User: The target is an ArnR1-like winged helix-turn-helix domain-containing protein.

Target sequence: MLTELDKAVLFTIYKRANKSKKAHFSIEFICKGFPTNQHGFIKRSVEKLRKIGLLYIKPHPSGRSYGLTDEGWELARKLEEKCKTKL

Starting minibinder: SENKEVYEDFKKLIKALLEGDEEKSIKLIKEIIKKYGIKSASEFYKMLMKNAGPKVLKDKSEEEVQKMEQRLFFYFLMAKYSQ

The predicted pose of the binder on its target:
Amino acid sequence: MLTELDKAVLFTIYKRANKSKKAHFSIEFICKGFPTNQHGFIKRSVEKLRKIGLLYIKPHPSGRSYGLTDEGWELARKLEEKCKTKL
Amino acid sequence: SENKEVYEDFKKLIKALLEGDEEKSIKLIKEIIKKYGIKSASEFYKMLMKNAGPKVLKDKSEEEVQKMEQRLFFYFLMAKYSQ
Repeated sequence: MLTELDKAVLFTIYKRANKSKKAHFSIEFICKGFPTNQHGFIKRSVEKLRKIGLLYIKPHPSGRSYGLTDEGWELARKLEEKCKTKL
Repeated sequence: SENKEVYEDFKKLIKALLEGDEEKSIKLIKEIIKKYGIKSASEFYKMLMKNAGPKVLKDKSEEEVQKMEQRLFFYFLMAKYSQ
């Protein structure tokens, strides 16, 4: 179901939120640090993650922002646990 | 002009990524980050493509290259945040 890119996008949002469950980010900010040729794929991944309930949209005057749902937080936390146990 | 060491480091990684060998890929990524002081997935990707990608990937399909790239970005994050 989730591709490696989907997991990368989710984990990026999680780490940039820095334990703040109220954090939300624009598409442009989410794409930051990824190669430009991947930004189209990232935008589609963000929409996929929203559709399956891992991200939510927070309206903003300058455009959409995306934050982690409770389900998104739980999955990203499991990915972080995998990082800590994988040597 | 002759970064044979850099080429060999990234060639090993590209092969591991193509095979989907997560543990080997993460180990190699950690070593490369530390060795070359890489700070972002974009910087890592640029260095990989500059030094090894065209030669190692020239016989791979677009789909194979995209899969390798997706693995790179995810495993890079796992490597970066596992320390």

The complexes discussed here are models, and every binding outcome is predicted from them rather than measured.

The first candidate has Glu23His and Tyr81Arg. Binder Glu23 grazes target Lys86, and Tyr81 rests against target Phe11 and Lys15. Is this a weaker or stronger partner for the target?

Model: Much weaker than the start, the prediction suggests. It has no reliably modelled placement, so its contacts are unknown. Arginine may be repelled by target Lys15 where an aromatic ring fits, though either substitution could be responsible. The start remains the running best.

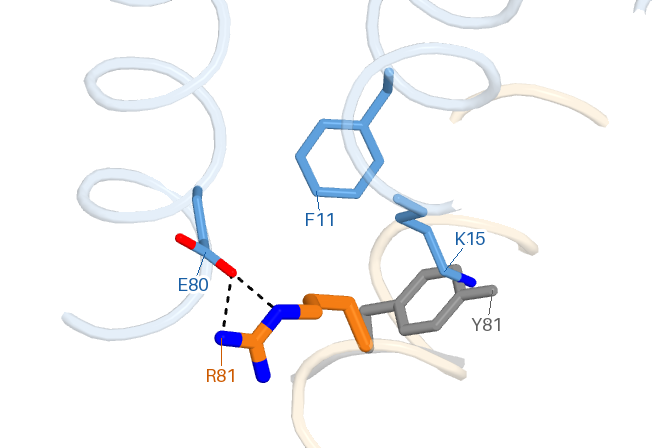
Tyr81Arg near target Phe11, Lys15 and Glu80, with the old side chain gray, the new one orange and target residues blue. In every panel, a dashed line is a polar contact in that particular model; the text follows the consensus of the predictions, so the two can differ.

User: Binder Glu23 lies just within reach of target Lys86, and Arg71 leans on target Glu4. Say whether Glu23Asn with Arg71His hurts or helps binding.

Model: It is predicted to hurt badly. Asn23 stays marginal, and His71 only brushes target Glu4. A shorter, mostly neutral histidine probably suits that acidic neighbor less well than arginine does.

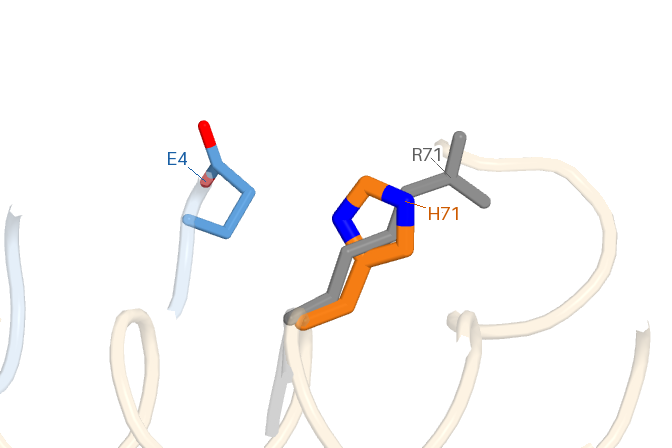
Arg71His beside target Glu4.

User: Binder Ser40 skims target Gly33, while Phe73, on helix 4, meets target Phe34, Pro35 and Gln38. Could you check whether Ser40Thr with Phe73Leu gives the target a stronger partner than the running best?

Model: Yes, a stronger predicted partner, so both substitutions carry forward. Each position keeps its neighbors, and binder Tyr45 gains packing against target Asn37. Leucine may fit this largely nonpolar patch more easily than a rigid ring, but its effect cannot be separated from that of Thr40.

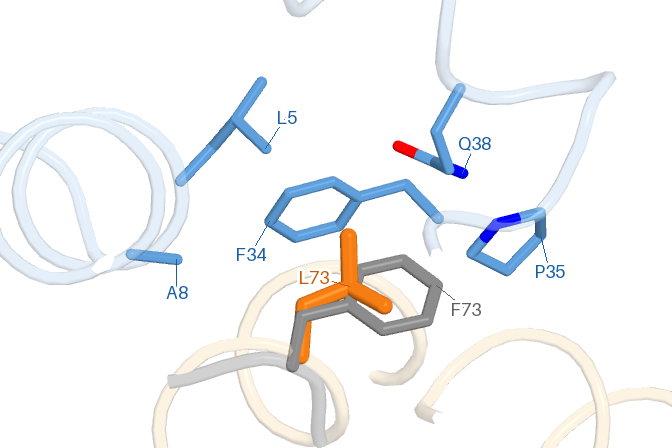
Phe73Leu among target Leu5, Ala8, Phe34, Pro35 and Gln38.

User: Binder Leu77 now contacts target Ala8, and Ser82 contacts target Cys83 and Leu87. Does Leu77Asp with Ser82Thr weaken or strengthen the association?

Model: It greatly weakens the computed association. Asp77 makes a hydrogen bond to target Thr12 and a salt bridge to Lys15. Binder Thr82 keeps the same partners, while Ser42 loses target Phe34. The new polar bonds probably fail to repay the cost of stripping water from a charge in hydrophobic surroundings.

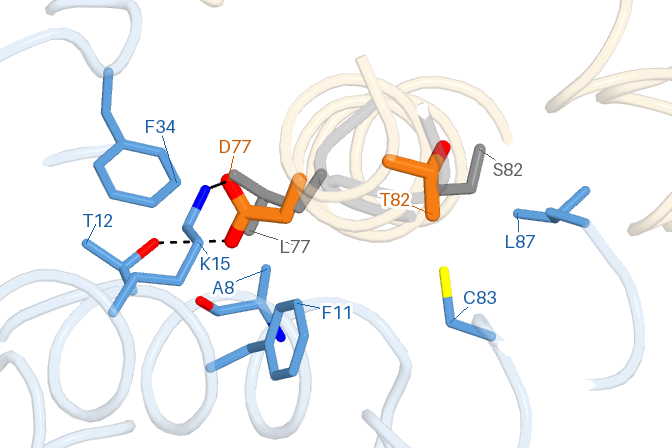
Leu77Asp and Ser82Thr with target Ala8, Thr12, Lys15, Cys83 and Leu87.

User: Binder Ile26 and Ser82 both touch target Leu87, and the serine also meets target Cys83. What is the expected effect of Ile26Met with Ser82Ala?

Model: It is expected to diminish binding sharply. Met26 retains target Leu87, while Ala82 sits against target Glu80 and Cys83. Binder Leu77 gains target Phe34, but binder Glu22 loses its salt bridge to target Lys82. That loss may contribute, though the contacts do not show which substitution causes it.

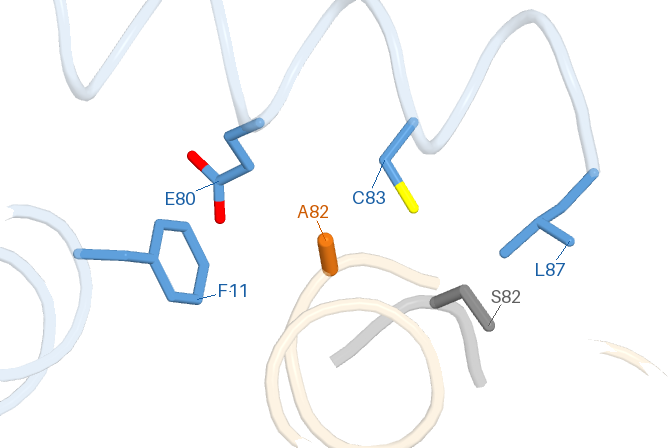
Ser82Ala near target Phe11, Glu80, Cys83 and Leu87.

User: Binder Lys30 has only a glancing contact with target Leu87, and Leu77 sits against target Ala8. Would the binder bind better or worse after Lys30Glu and Leu77Gln?

Model: Worse, according to the prediction. Glu30 remains peripheral, and Gln77 trades target Ala8 for Phe34. Binder Glu23 gains a salt bridge to target Lys86, while Tyr45 loses its packing against target Asn37. Even an uncharged polar group may be a poor replacement for this leucine.

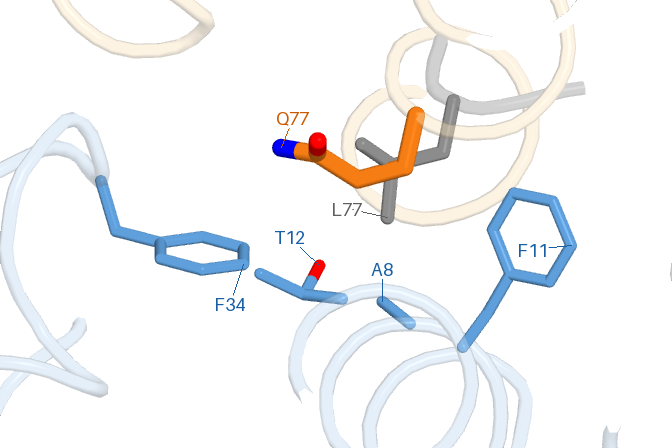
Leu77Gln among target Ala8, Phe11, Thr12 and Phe34.

User: Binder Glu22 pairs with target Lys82, and Phe74 spans target Glu4, Lys7, Ala8 and Leu79. Is the candidate with Glu22Asp and Phe74Met a weaker or stronger partner?

Model: Far weaker, as modelled. Asp22 forms its salt bridge with target Lys86 instead, Met74 misses target Leu79, and binder Arg71 comes away from target Glu4. Flexible methionine probably bridges these target helices less well than a broad ring, and the shifted salt bridge may add to the cost.

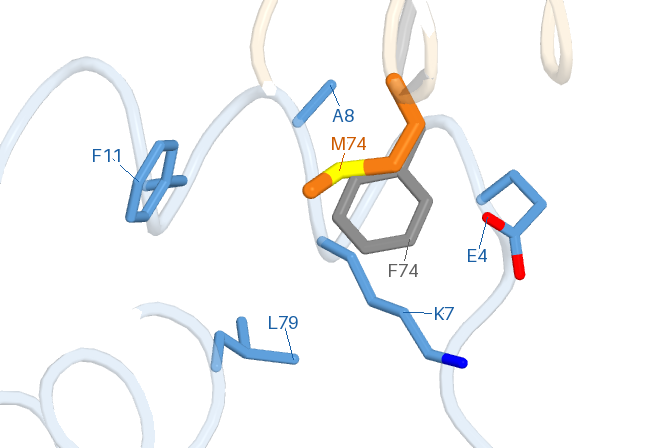
Phe74Met with target Glu4, Lys7, Ala8, Phe11 and Leu79.

User: Binder Ser42, on helix 3, shares a backbone hydrogen bond with target Gly33 and nestles against Phe34 and Pro35 in the same loop. Binder Gln66 grazes target Phe41. Say whether Ser42Leu with Gln66Met hurts or helps.

Model: It hurts predicted binding severely. Met66 settles against target Phe41, and binder Gln70 bonds to target Gln38, but Leu42 has no lasting contact and binder Tyr45 loses target Pro35 and Asn37. Leucine seems too bulky to let the two backbones approach.

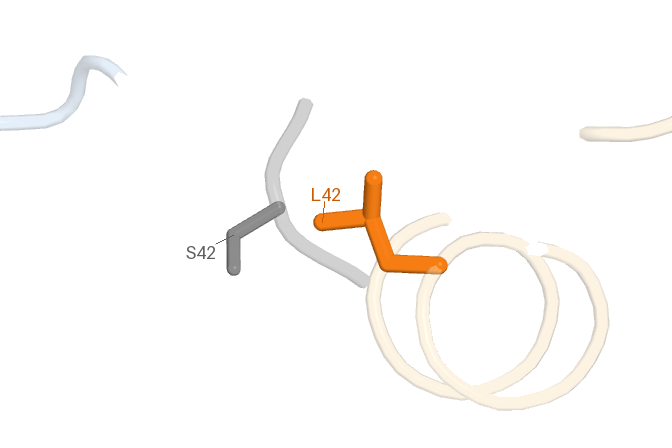
Ser42Leu, with the old binder overlaid on the new pose and no target residue near enough to draw.

User: Binder Leu73 meets target Phe34, Pro35 and Gln38, and Leu77 meets target Ala8. Could you check whether Leu73Ile with Leu77Asn makes a stronger partner than the running best?

Model: No, a much weaker one is predicted, with no trustworthy arrangement of the complex. Changing the shape of one leucine and making the next turn's leucine polar plausibly disrupts the hydrophobic face of binder helix 4.

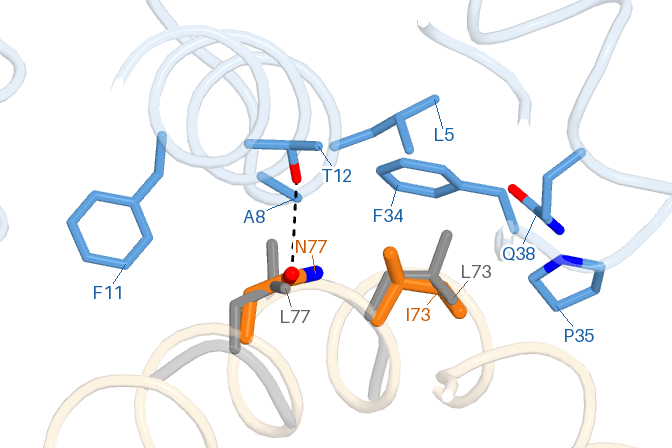
Leu73Ile and Leu77Asn with target Ala8, Phe11, Phe34, Pro35 and Gln38.

User: Binder Ala41 lightly brushes target Gly33 and Pro35, and Leu77 touches target Ala8. Does Ala41Ile with Leu77Ile weaken or strengthen the association?

Model: It weakens the modelled association. Ile41 reaches target Pro35, and Ile77 covers target Ala8, Phe11 and Phe34. However, binder Ser42 loses target Phe34, and its hydrogen bond to target Gly33 no longer joins backbone to backbone. The branched side chains may gain contacts at the expense of a close fit to the target loop.

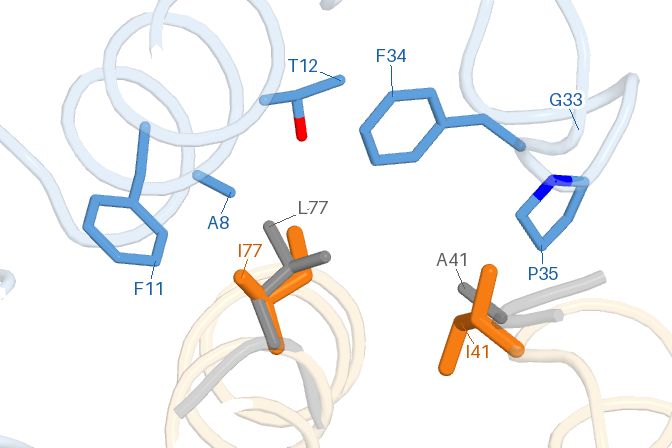
Leu77Ile and Ala41Ile near target Ala8, Phe11, Gly33, Phe34 and Pro35.

User: Binder Phe74 lies across target Glu4, Lys7, Ala8 and Leu79, and binder Met78 rests on target Cys83 and Leu87. What is the expected effect of Phe74Asp with Met78Phe?

Model: Binding is expected to fall steeply, and the binder cannot be placed with any certainty. Aspartate removes a large nonpolar surface and would put a negative charge beside target Glu4, both plausible penalties. The bulkier Phe78 could also contribute.

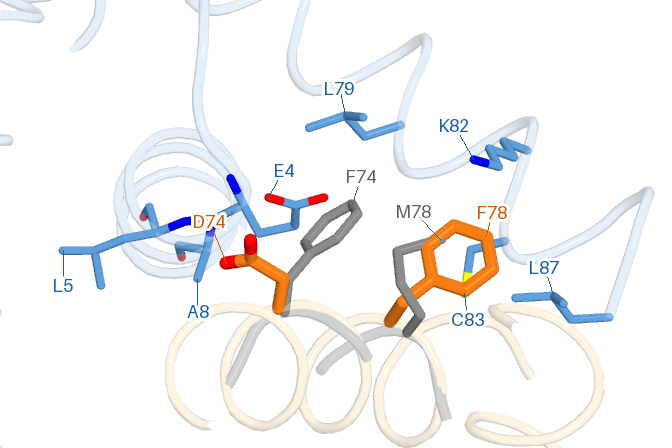
Met78Phe and Phe74Asp overlaid on the earlier design's pose, near target Glu4, Ala8, Leu79, Cys83 and Leu87.

User: Binder Phe74 reaches target Glu4, Lys7, Ala8 and Leu79, sharing Ala8 with binder Leu77. Would the binder bind better or worse after Phe74Val and Leu77Val?

Model: Worse, the prediction indicates. Val74 keeps only target Glu4, while Val77 touches target Ala8 and Phe34. Binder Glu22 and Tyr45 also lose their bonds to target Lys82 and Asn37, respectively. Valine is probably too short to fill the space the ring occupies.

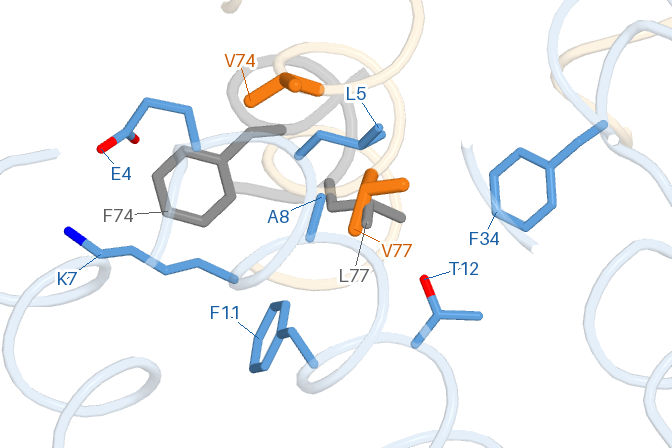
Phe74Val and Leu77Val with target Glu4, Lys7, Ala8, Phe11 and Phe34.

User: Binder Ser42 hugs target Gly33, Phe34 and Pro35, while binder Glu69 makes hydrogen bonds to target Asn37 and Gln38. Is the candidate with Ser42Ala and Glu69Thr a weaker or stronger partner?

Model: Stronger, as predicted, and it becomes the running best. Ala42 preserves the backbone bond to target Gly33 and the fit against Phe34 and Pro35. Thr69 rests against target Gln38, which gains a hydrogen bond from binder Gln66. Alanine is small, nonpolar and favorable in helices, which may suit this tight spot, while threonine may leave room for Gln66. Neither can be credited alone.

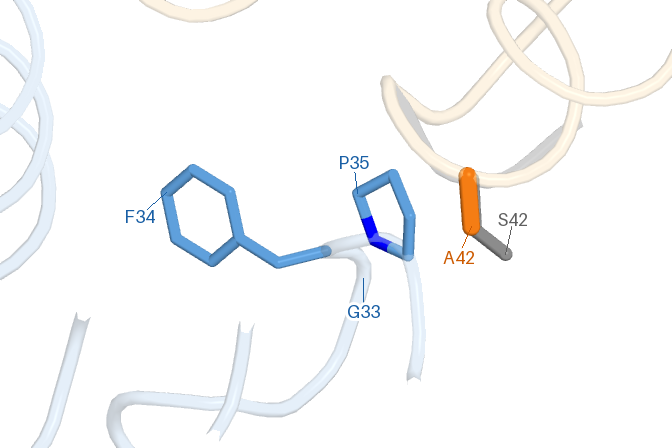
Ser42Ala against target Gly33, Phe34 and Pro35.

User: Binder Ile26 touches target Leu87, and binder Tyr81 lies against target Phe11 and Lys15. Say whether Ile26Arg with Tyr81Trp hurts or helps.

Model: It hurts computed binding. Arg26 keeps target Leu87 and reaches Cys83, bonding to its backbone, while Trp81 adds target Thr12 to the tyrosine's partners. Yet binder Phe74 loses target Leu79, and binder Ser82 loses target Leu87. The larger side chains may nudge helix 4 out of its close fit.

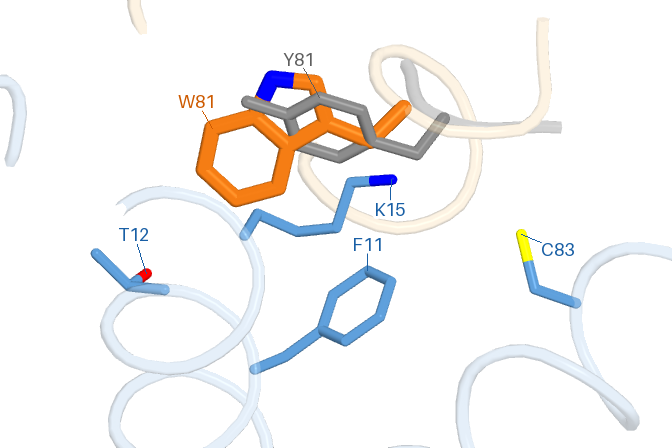
Tyr81Trp beside target Phe11, Thr12, Lys15 and Cys83.

User: Binder Tyr81 contacts target Phe11 and Lys15, and neighboring Ser82 contacts target Cys83 and Leu87. Could you check whether Tyr81Trp with Ser82Leu gives a stronger partner than the running best?

Model: No, a weaker one is expected. Trp81 again adds target Thr12, and Leu82 meets target Glu80, Cys83 and Lys84 but leaves Leu87. The salt bridge from binder Glu22 to target Lys82 disappears. Extra bulk may shift this end of the binder, although neither tryptophan candidate isolates the effect of that ring.

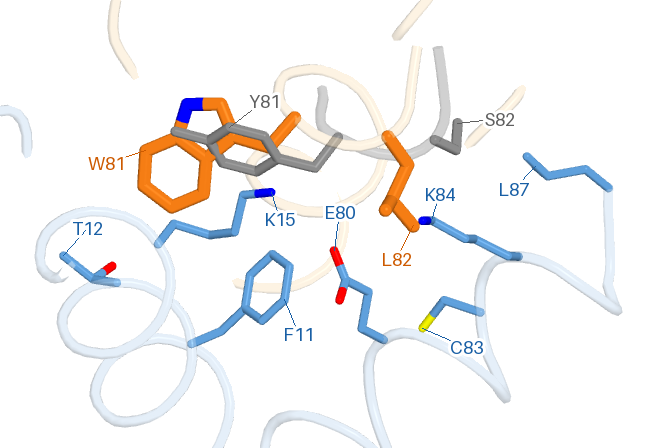
Tyr81Trp and Ser82Leu with target Phe11, Thr12, Lys15, Glu80, Cys83 and Lys84.

User: Binder Arg71 leans on target Glu4, and binder Leu73 fits against target Phe34, Pro35 and Gln38. Does Arg71Gln with Leu73Ile weaken or strengthen the association?

Model: It weakens the predicted association. Both positions keep their partners, but binder Phe74 slips off target Leu79. Glutamine gives up a positive charge near an acidic residue, and isoleucine branches closer to the backbone than leucine, so either charge or shape could be responsible.

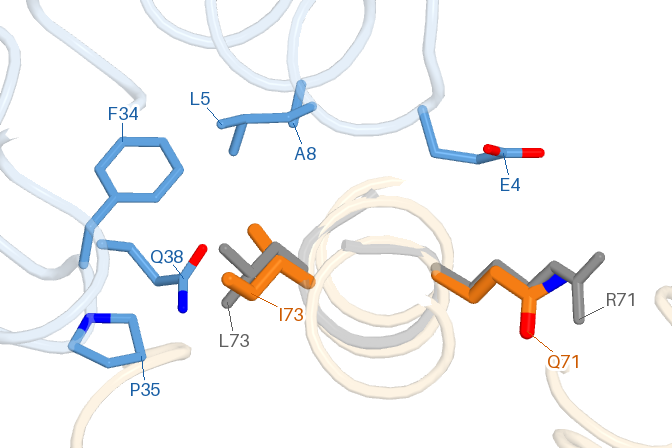
Leu73Ile and Arg71Gln near target Glu4, Phe34, Pro35 and Gln38.

User: Binder Ala42 sits tightly against target Gly33, Phe34 and Pro35, while binder Tyr75 just skims target Glu4. What is the expected effect of Ala42Leu with Tyr75Leu?

Model: It is expected to diminish binding greatly, and no dependable model of the complex emerges. Both candidates with leucine at position 42 fare badly despite different accompanying substitutions, which suggests that the target loop leaves room only for a small residue.

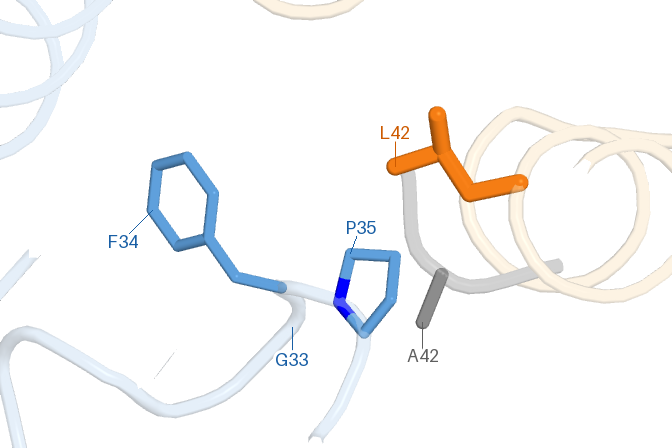
Ala42Leu beside target Gly33, Phe34 and Pro35.

User: Binder Leu73 touches target Phe34, Pro35 and Gln38, and binder Ser82 touches target Cys83 and Leu87. Would the binder bind better or worse after Leu73His and Ser82Ile?

Model: Far worse, as modelled. His73 keeps the same neighbors, and Ile82 adds target Glu80 and Lys84. Binder Glu22 switches from target Lys82 to Lys86, and binder Tyr45 loses its packing against target Asn37. A polar ring probably suits the nonpolar patch poorly, and isoleucine may crowd the binder's tail.

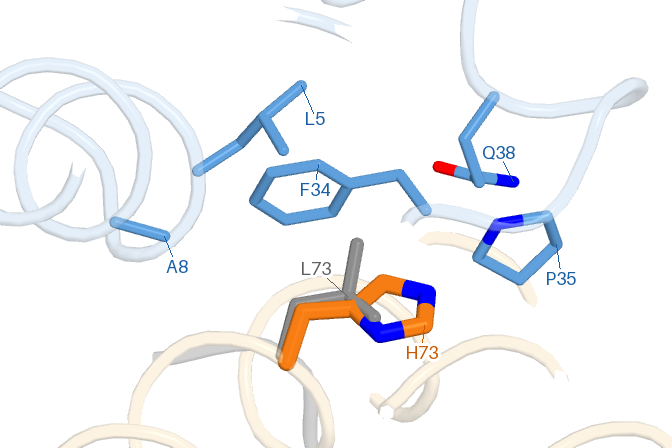
Leu73His among target Leu5, Ala8, Phe34, Pro35 and Gln38.

User: Binder Ala41 now shares a backbone hydrogen bond with target Gly33, and binder Leu77 rests on target Ala8. Is the candidate with Ala41Thr and Leu77Tyr a weaker or stronger partner?

Model: Much weaker, by prediction. Thr41 bonds to the backbone of target Gly33, but no longer through its own backbone. Tyr77 leaves target Ala8 for Phe11 and Phe34. Tyrosine may be too large for the leucine's place, and threonine may disturb the close approach to the loop.

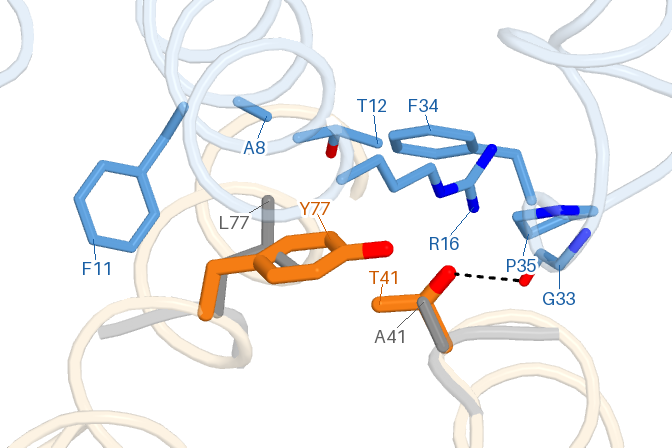
Leu77Tyr and Ala41Thr with target Ala8, Phe11, Gly33, Phe34 and Pro35.

User: Which design is best overall?

Model: The one carrying Ser40Thr, Ser42Ala, Glu69Thr and Phe73Leu. It is predicted to bind far better than the start, with a confidently modelled interface.

Final sequence: SENKEVYEDFKKLIKALLEGDEEKSIKLIKEIIKKYGIKTAAEFYKMLMKNAGPKVLKDKSEEEVQKMTQRLLFYFLMAKYSQ

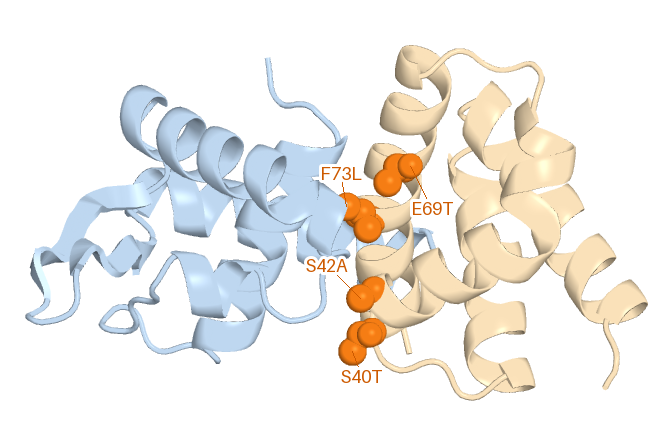
The final complex, with the target pale blue, the binder pale orange and the side chains that differ from the start as orange spheres.

User: What does this target want from a binder?

Model: The predictions favor a closely fitted hydrophobic face on binder helix 4: Leu73 against target Phe34 and Pro35, the Phe74 ring spanning target Ala8 and Leu79, and Leu77 over target Ala8. Binder Met78 and Tyr81 extend that face to target Cys83 and Phe11, respectively. On helix 3, they favor small residues at 41 and 42, whose backbones bond to target Gly33.

Around this core, the favored design keeps binder Glu22 paired with target Lys82, Tyr45 bonded to target Asn37, Gln66 and Thr69 at target Gln38, Arg71 beside target Glu4, and serine at binder position 82.

The predictions disfavor bulk at binder positions 41, 42 and 82, polar side chains at 73, 74 or 77, and loss of the ring at 74. Even isoleucine for leucine appears only in weaker predicted partners. Because the substitutions come in pairs, these preferences are inferences, but preserving the close fit generally seems to matter more than adding contacts.